Design review of a minibinder against a DUF2384 domain-containing protein

Target sequence, from Alphaproteobacteria: MQRAVVSLGTRWELTDDEMAVLLGGVSVRTYARWKVGQLGRAGIDTAARMSNLMGIHKALRLLFKDAARGYGWIKRENTTFGGKTALDVMLGGQLTDLMRVRSYLDTVRGAW

Starting binder, 66 residues: SKEFEELIQKYAQIVFDEAIYPDEDFADLNVLLEEAVKNYPNPDELSERVWETVFLIMEADWEAQQ

Folding the sequences together gives this model.
């Protein structure tokens, strides 16, 4: 999933620092190596984080007709997150922060 | 090789067809893919090329829905 997550980070227009936070056990230098095809072993926690990021991406694909609006969603202010963006929540650094955003999107999809 | 690229496309389509279902878990799909490709040459490279291709297919499919 590393190659897919690199592609997703590019579409979300996130910095290497931001992606390293989302991935947990991945340094900025390691992520930069992923971007140029120098892939490494992902630990269990990082693998779970990658699965959640791909789950968020899939949920946005299901919710938004327009791909650009879907990719932009994580940077939009949201009353559910107290006026913060989903990206702000995700940058909290915990696996559960990613799970919270994914769970919100899955709940919204089910209510739609 | 041509054979390697054909395997990438084959498995990317299989994974994509499952990945679009709302309840499908990417961690579960990855376990199944890794098991499916473990006996091919360069299974880690094949798996990662498949995932990259799934992302591209998903993006193209999303844009086509507009």
């Amino acid at each position: 999933m590393q190659r897919a997550v690199v592609s997703l980070g590019t579409r979300w227009e996130l910095t290497d620092d931001e992606m390293a936070v989302l991935l947990g056990g991945v340094s900025v230098r390691t992520y930069a190596r992923w971007k140029v095809g120098q892939l490494g072993r992902a630990g269990i926690d990082t693998a779970a984080r990658m699965s959640n990021l791909m789950g968020i991406h899939k949920a946005l694909r299901l919710l938004f007709k327009d791909a650009a609006r879907g990719y932009g969603w994580i940077k939009r202010e949201n009353t559910t997150f107290g006026g913060k963006t989903a990206l702000d929540v995700m940058l909290g650094g915990q696996l559960t922060d990613l799970m919270r955003v994914r769970s919100y999107l899955d709940t919204v999809r089910g209510a739609w | 090789s041509k054979e390697f690229e054909e395997l990438i496309q084959k498995y990317a389509q299989i994974v994509f067809d499952e990945a679009i279902y709302p309840d499908e878990d990417f961690a579960d799909l990855n376990v199944l893919l890794e098991e499916a490709v473990k006996n091919y040459p360069n299974p880690d490279e094949l798996s990662e090329r498949v995932w990259e291709t799934v992302f591209l297919i998903m993006e193209a499919d999303w844009e086509a829905q507009q």

The site was mostly helical and rich in basic residues, including target R3, R11, K58, R61 and R109, with nonpolar surface between them. The binder's third helix ran from the target's N-terminus to the region around target Y71, while the end of its first helix and the following loop lay by target K58.

Every structure and outcome here was computed, and none was measured in an assay. Each candidate was compared with the parent sequence, meaning the best design at that point.

The first candidate, W62A, removed a third-helix tryptophan that rested against target H57, L60, R61, A67, G70 and Y71 and hydrogen-bonded to the backbone of target F64. The edit was predicted to be deleterious, and the binder could no longer be placed reliably. Alanine presumably left the space unfilled, and it has no counterpart to the indole NH.

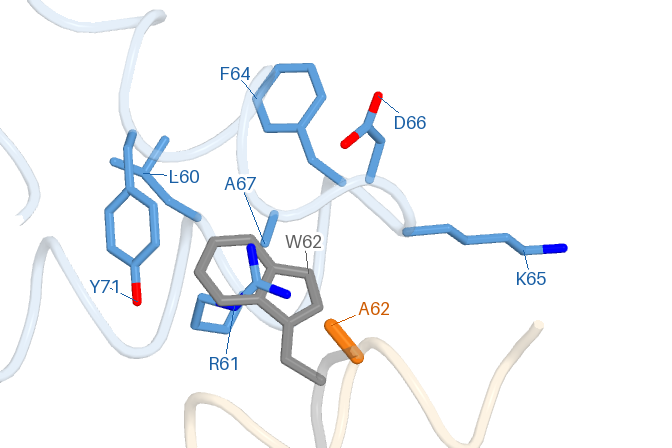
W62A, with the old side chain in gray, the new one in orange and target residues, including L60, R61, F64 and Y71, in blue. These views use one predicted model apiece and draw its polar contacts as dashes; the text counts only contacts that most of the models share.

F55E put a carboxylate in place of the third-helix ring that contacted target A4, S7, L8, R11 and H57. The modelled interaction got weaker and the binding mode became uncertain. Although target R11 was nearby, burying a charge against A4 and L8 was probably costly.

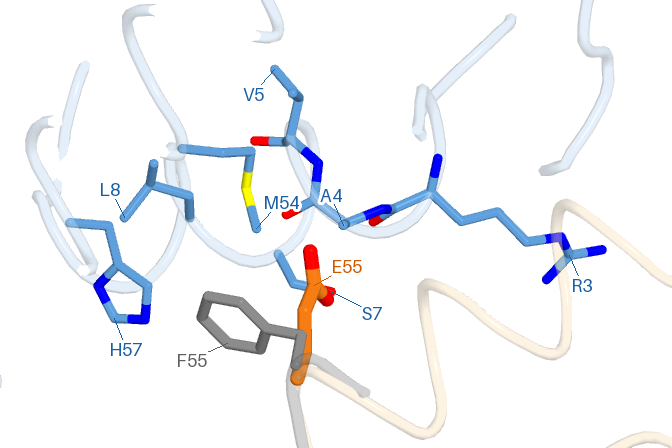
F55E, overlaid on the parent's pose, with target A4, S7, L8 and H57.

E48I replaced a third-helix glutamate that hydrogen-bonded to the backbone of target M1, Q2 and R3 and also lay against target L39. The result was a predicted loss, with no dependable pose. A carboxylate can accept hydrogen bonds from exposed amides at the start of a helix, and isoleucine likely forfeited that capping role.

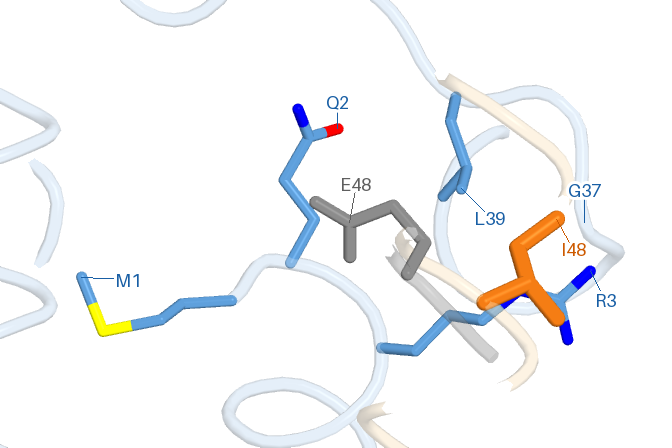
E48I, superimposed on the parent's pose, beside target M1, Q2, R3 and L39.

N30M+W62E changed a second-helix asparagine that grazed target M1, along with the tryptophan lodged between target H57 and Y71. The pair was expected to reduce affinity, and its contacts could not be assigned. Given W62A, losing the indole was a sufficient explanation, which left the effect of N30M unknown.

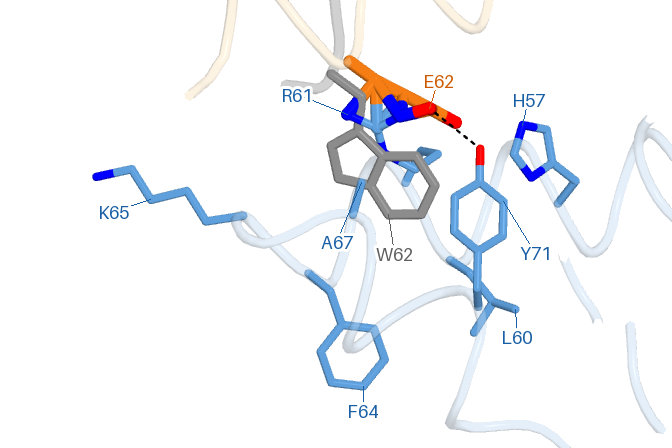
W62E among target H57, L60, R61, F64 and Y71.

R49Y+F55Q exchanged a third-helix arginine close to the like charge of target R3, and the phenylalanine over target A4 and L8. This candidate was predicted to be deleterious and had no well-defined placement. As with F55E, a polar side chain may have suited that patch poorly, although neither edit was isolated.

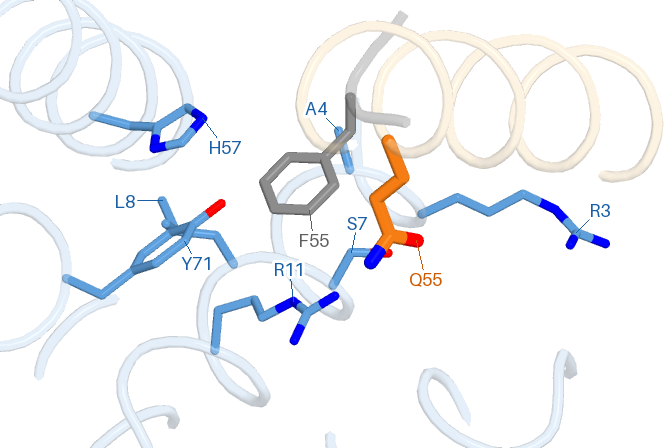
F55Q, laid onto the parent's pose, with target A4, S7, L8, R11 and H57.

W51M altered a third-helix tryptophan whose packing partner was target M1. The modelled interaction weakened, and the docking became unreliable. So limited a contact did not fully explain this, but a broad, rigid ring may have supported the target's N-terminus better than a flexible methionine.

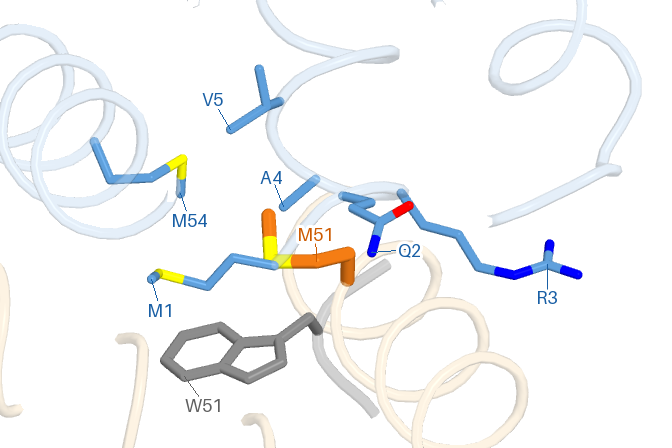
W51M, overlaid on the parent's pose, near target M1, A4 and M54.

D23N+R49A neutralized a loop aspartate at the fringe of target K58 and truncated the arginine beside target R3. The combination was predicted to be neutral, so the parent sequence stayed. Binder N23 had no persistent contact, A49 only brushed target R3, and binder E24 lost its backbone hydrogen bond to target K58. Relief of repulsion may have offset a loss in the loop, or both edits may have mattered little.

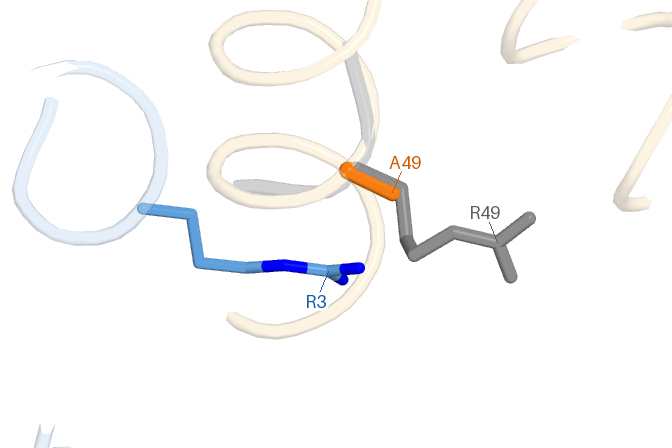
R49A beside target R3.

F4R+D44E changed residues in the first and third helices, neither in regular contact with the target. It gave a predicted gain and became the parent sequence. The new side chains also stayed off the interface, but contacts shifted elsewhere. Binder D23 formed salt bridges with target K58 and R109, and binder N30 settled against target M1, while backbone hydrogen bonds from binder Y21 to target K58 and binder A27 to target S51 disappeared. The benefit was presumably indirect and could not be assigned to either edit.

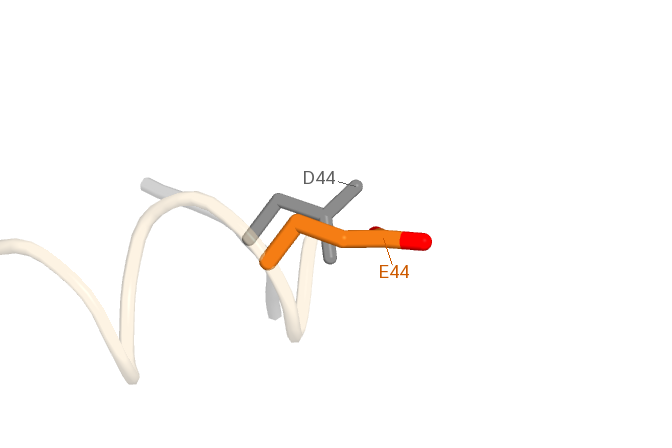
D44E, with no target residue near enough to be drawn.

E24D+M58F shortened the loop residue whose backbone hydrogen-bonded to target K58 and replaced a third-helix methionine lying against target H57 and R61. The predicted loss was large, and no trustworthy pose remained. A rigid ring may not have fitted where methionine could bend, though the aspartate could also have disturbed the loop.

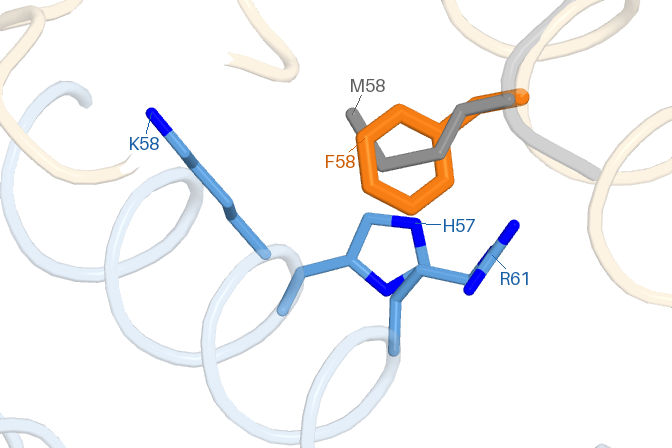
M58F with target H57, K58 and R61.

R49M removed the positive charge next to target R3 while keeping a long side chain. It was expected to reduce affinity. The methionine did lie against R3, and hydrogen bonds appeared from the backbone of binder Y21 to target K58 and from binder D25 to target S51. However, binder D23 lost its salt bridges to target K58 and R109, which may have outweighed those additions. Removing the like charge was evidently not enough.

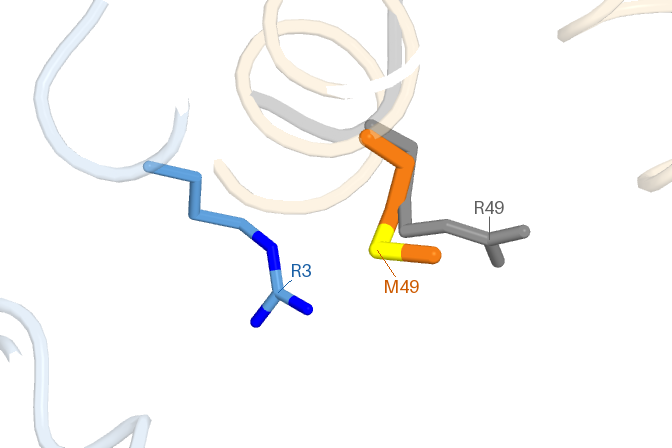
R49M next to target R3.

E52S shortened a third-helix glutamate that lay along target R3 and formed a salt bridge with it. The modelled interaction became much weaker, with no settled arrangement of the complex. Serine has neither the reach nor the charge of glutamate, and its introduction probably left target R3 uncompensated beside binder R49.

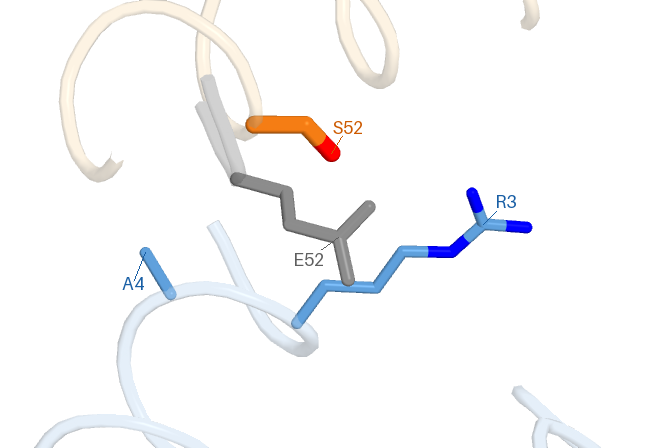
E52S with target R3 and A4.

N30D+R49Q introduced a charge at the asparagine now resting on target M1 and removed one from the arginine near target R3. Together the edits were predicted to be deleterious. The pose was too uncertain to show why. Aspartate may have been a poor neighbor for the methionine side chain, but the glutamine could also have contributed.

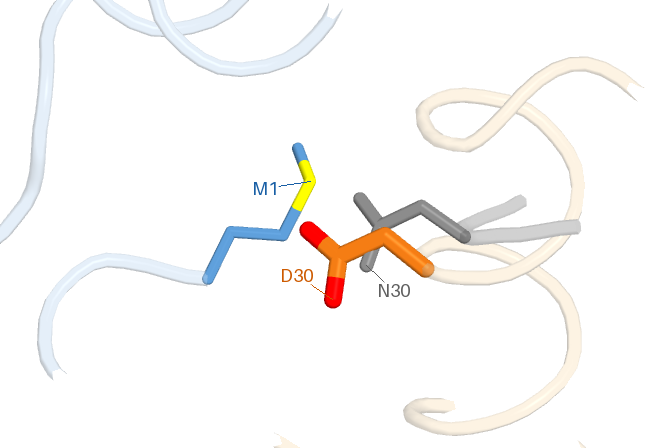
N30D beside target M1.

R49K+E59F kept a positive charge near target R3 and replaced the third-helix glutamate that formed a salt bridge with target R11 and a hydrogen bond with target Y71. A large predicted loss followed, and the binder's position was unresolved. E59F was the likelier cause, since phenylalanine can make neither polar interaction, but it was not tried alone.

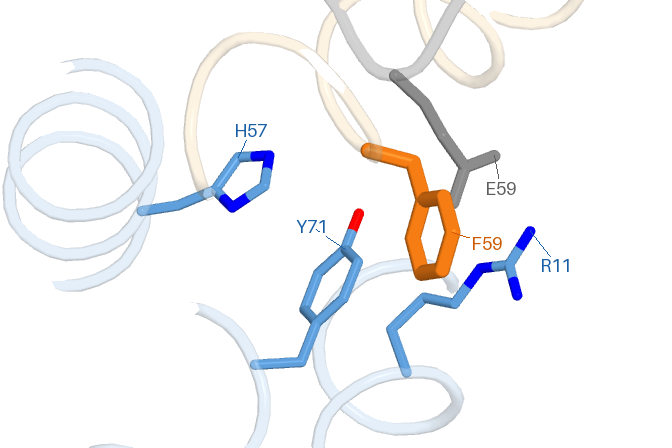
E59F, superimposed on the parent's pose, with target R11, H57 and Y71.

D23E+W62Y lengthened the aspartate bridging target K58 and R109, and substituted another aromatic for the tryptophan bonded to the backbone of target F64. This was expected to reduce affinity sharply, and no reliable complex emerged. Both edits preserved chemical class, which suggested that geometry mattered at one or both sites. Tyrosine covers less surface than tryptophan and holds its hydrogen-bond donor elsewhere, while glutamate might have overshot its partners.

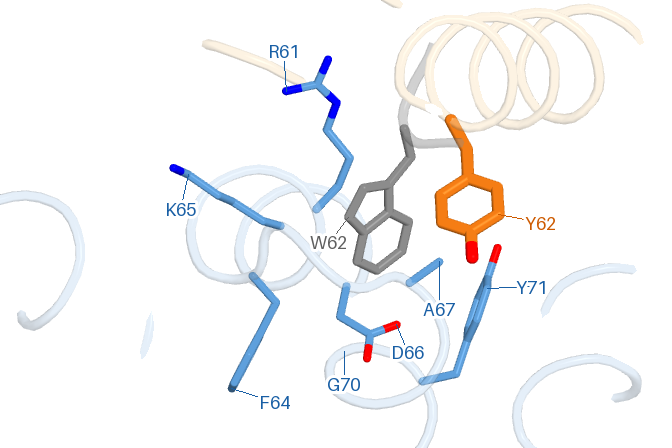
W62Y, laid onto the parent's pose, among target R61, F64, A67, G70 and Y71.

N30S+R49Y trimmed the asparagine on target M1 and put tyrosine in place of the arginine facing target R3. The modelled interaction got much stronger, and both edits entered the parent sequence. Binder Y49 lay against target R3 and hydrogen-bonded to it, whereas S30 only skimmed target M1. Binder I20 also gained packing with target K58, and binder Q65 a hydrogen bond to target R61. Tyrosine plausibly replaced repulsion with a ring and a polar group suited to arginine, a combination methionine lacked. A contribution from N30S could not be excluded, and the earlier loss with R49Y+F55Q may have reflected F55Q.

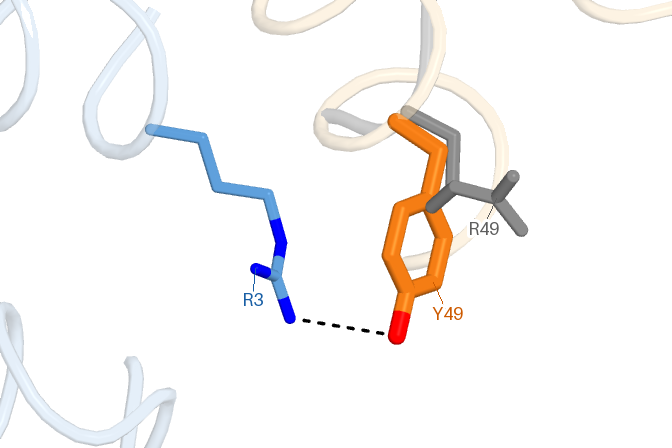
R49Y alongside target R3.

E48S+F55G cut back both the glutamate at the target's N-terminal backbone and the phenylalanine covering target A4, S7 and L8. The candidate was predicted to be strongly deleterious and could not be docked with confidence. That agreed with the earlier single edits at both positions, and glycine may also have destabilized the third helix.

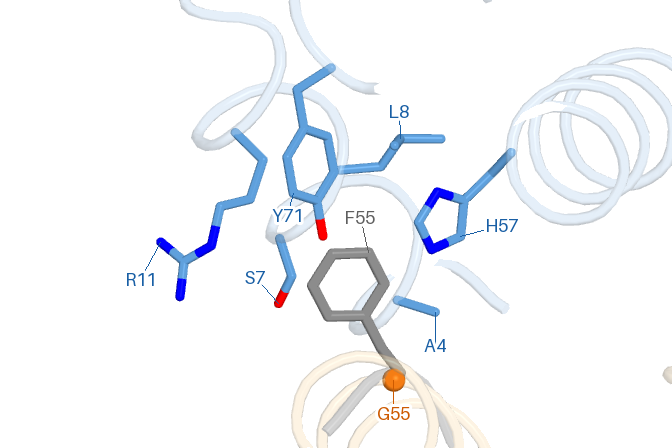
F55G, overlaid on the parent's pose, with target A4, S7, L8, R11 and H57.

P22Y replaced a proline at the end of the first helix that had no lasting target contact in the parent sequence. The edit was predicted to be strongly beneficial and was kept. The tyrosine found no stable partner on the target either, while binder F26 lost contact with target G55 and binder Q65 lost its hydrogen bond to target R61. The contacts did not explain the gain. Freeing the backbone from proline might have helped the adjacent acidic loop settle.

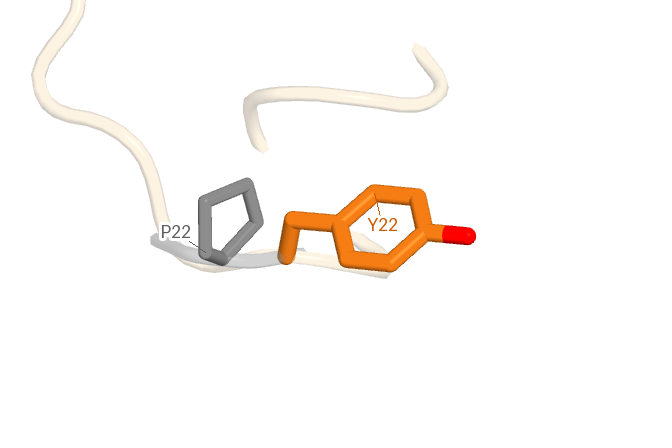
P22Y, with no target residue close enough to appear.

The best design overall carried F4R+P22Y+N30S+D44E+R49Y. Its interface was modelled with confidence, and its predicted interaction was far stronger than that of the starting binder.

Final sequence: SKEREELIQKYAQIVFDEAIYYDEDFADLSVLLEEAVKNYPNPEELSEYVWETVFLIMEADWEAQQ

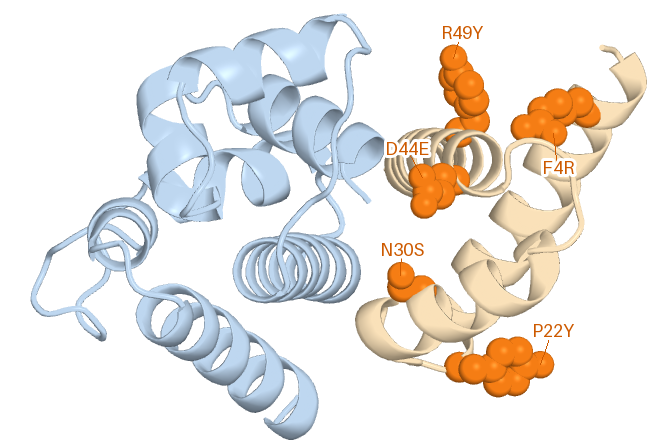
The whole final complex, with the target in pale blue, the binder in pale orange and the side chains that differ from the start as orange spheres.

The predictions favored a binder whose third helix combined large nonpolar side chains with well-placed acids. W62 filled the space by target L60, R61 and Y71 and bonded to the F64 backbone, F55 covered target A4 and L8, and W51 lay on target M1. E48 met the target's N-terminal backbone, and E52 paired with target R3. Evidence from paired edits also supported keeping E59 for target R11 and Y71, and a flexible M58 against target H57 and R61. At binder position 49, the preferred residue was tyrosine, accompanied by serine at 30.

The binder's acidic loop provided another attachment in the final model, with D23 bridging target K58 and R109 and D25 pairing with target R102, while nearby F26 rested on target M54 and K58. The predictions disfavored shrinking the aromatic anchors or making them polar, removing the acids at 48, 52 or probably 59, and merely neutralizing position 49 with methionine. They also favored some edits outside the contact surface, namely tyrosine at 22 and the F4R+D44E pair, for reasons that remained uncertain.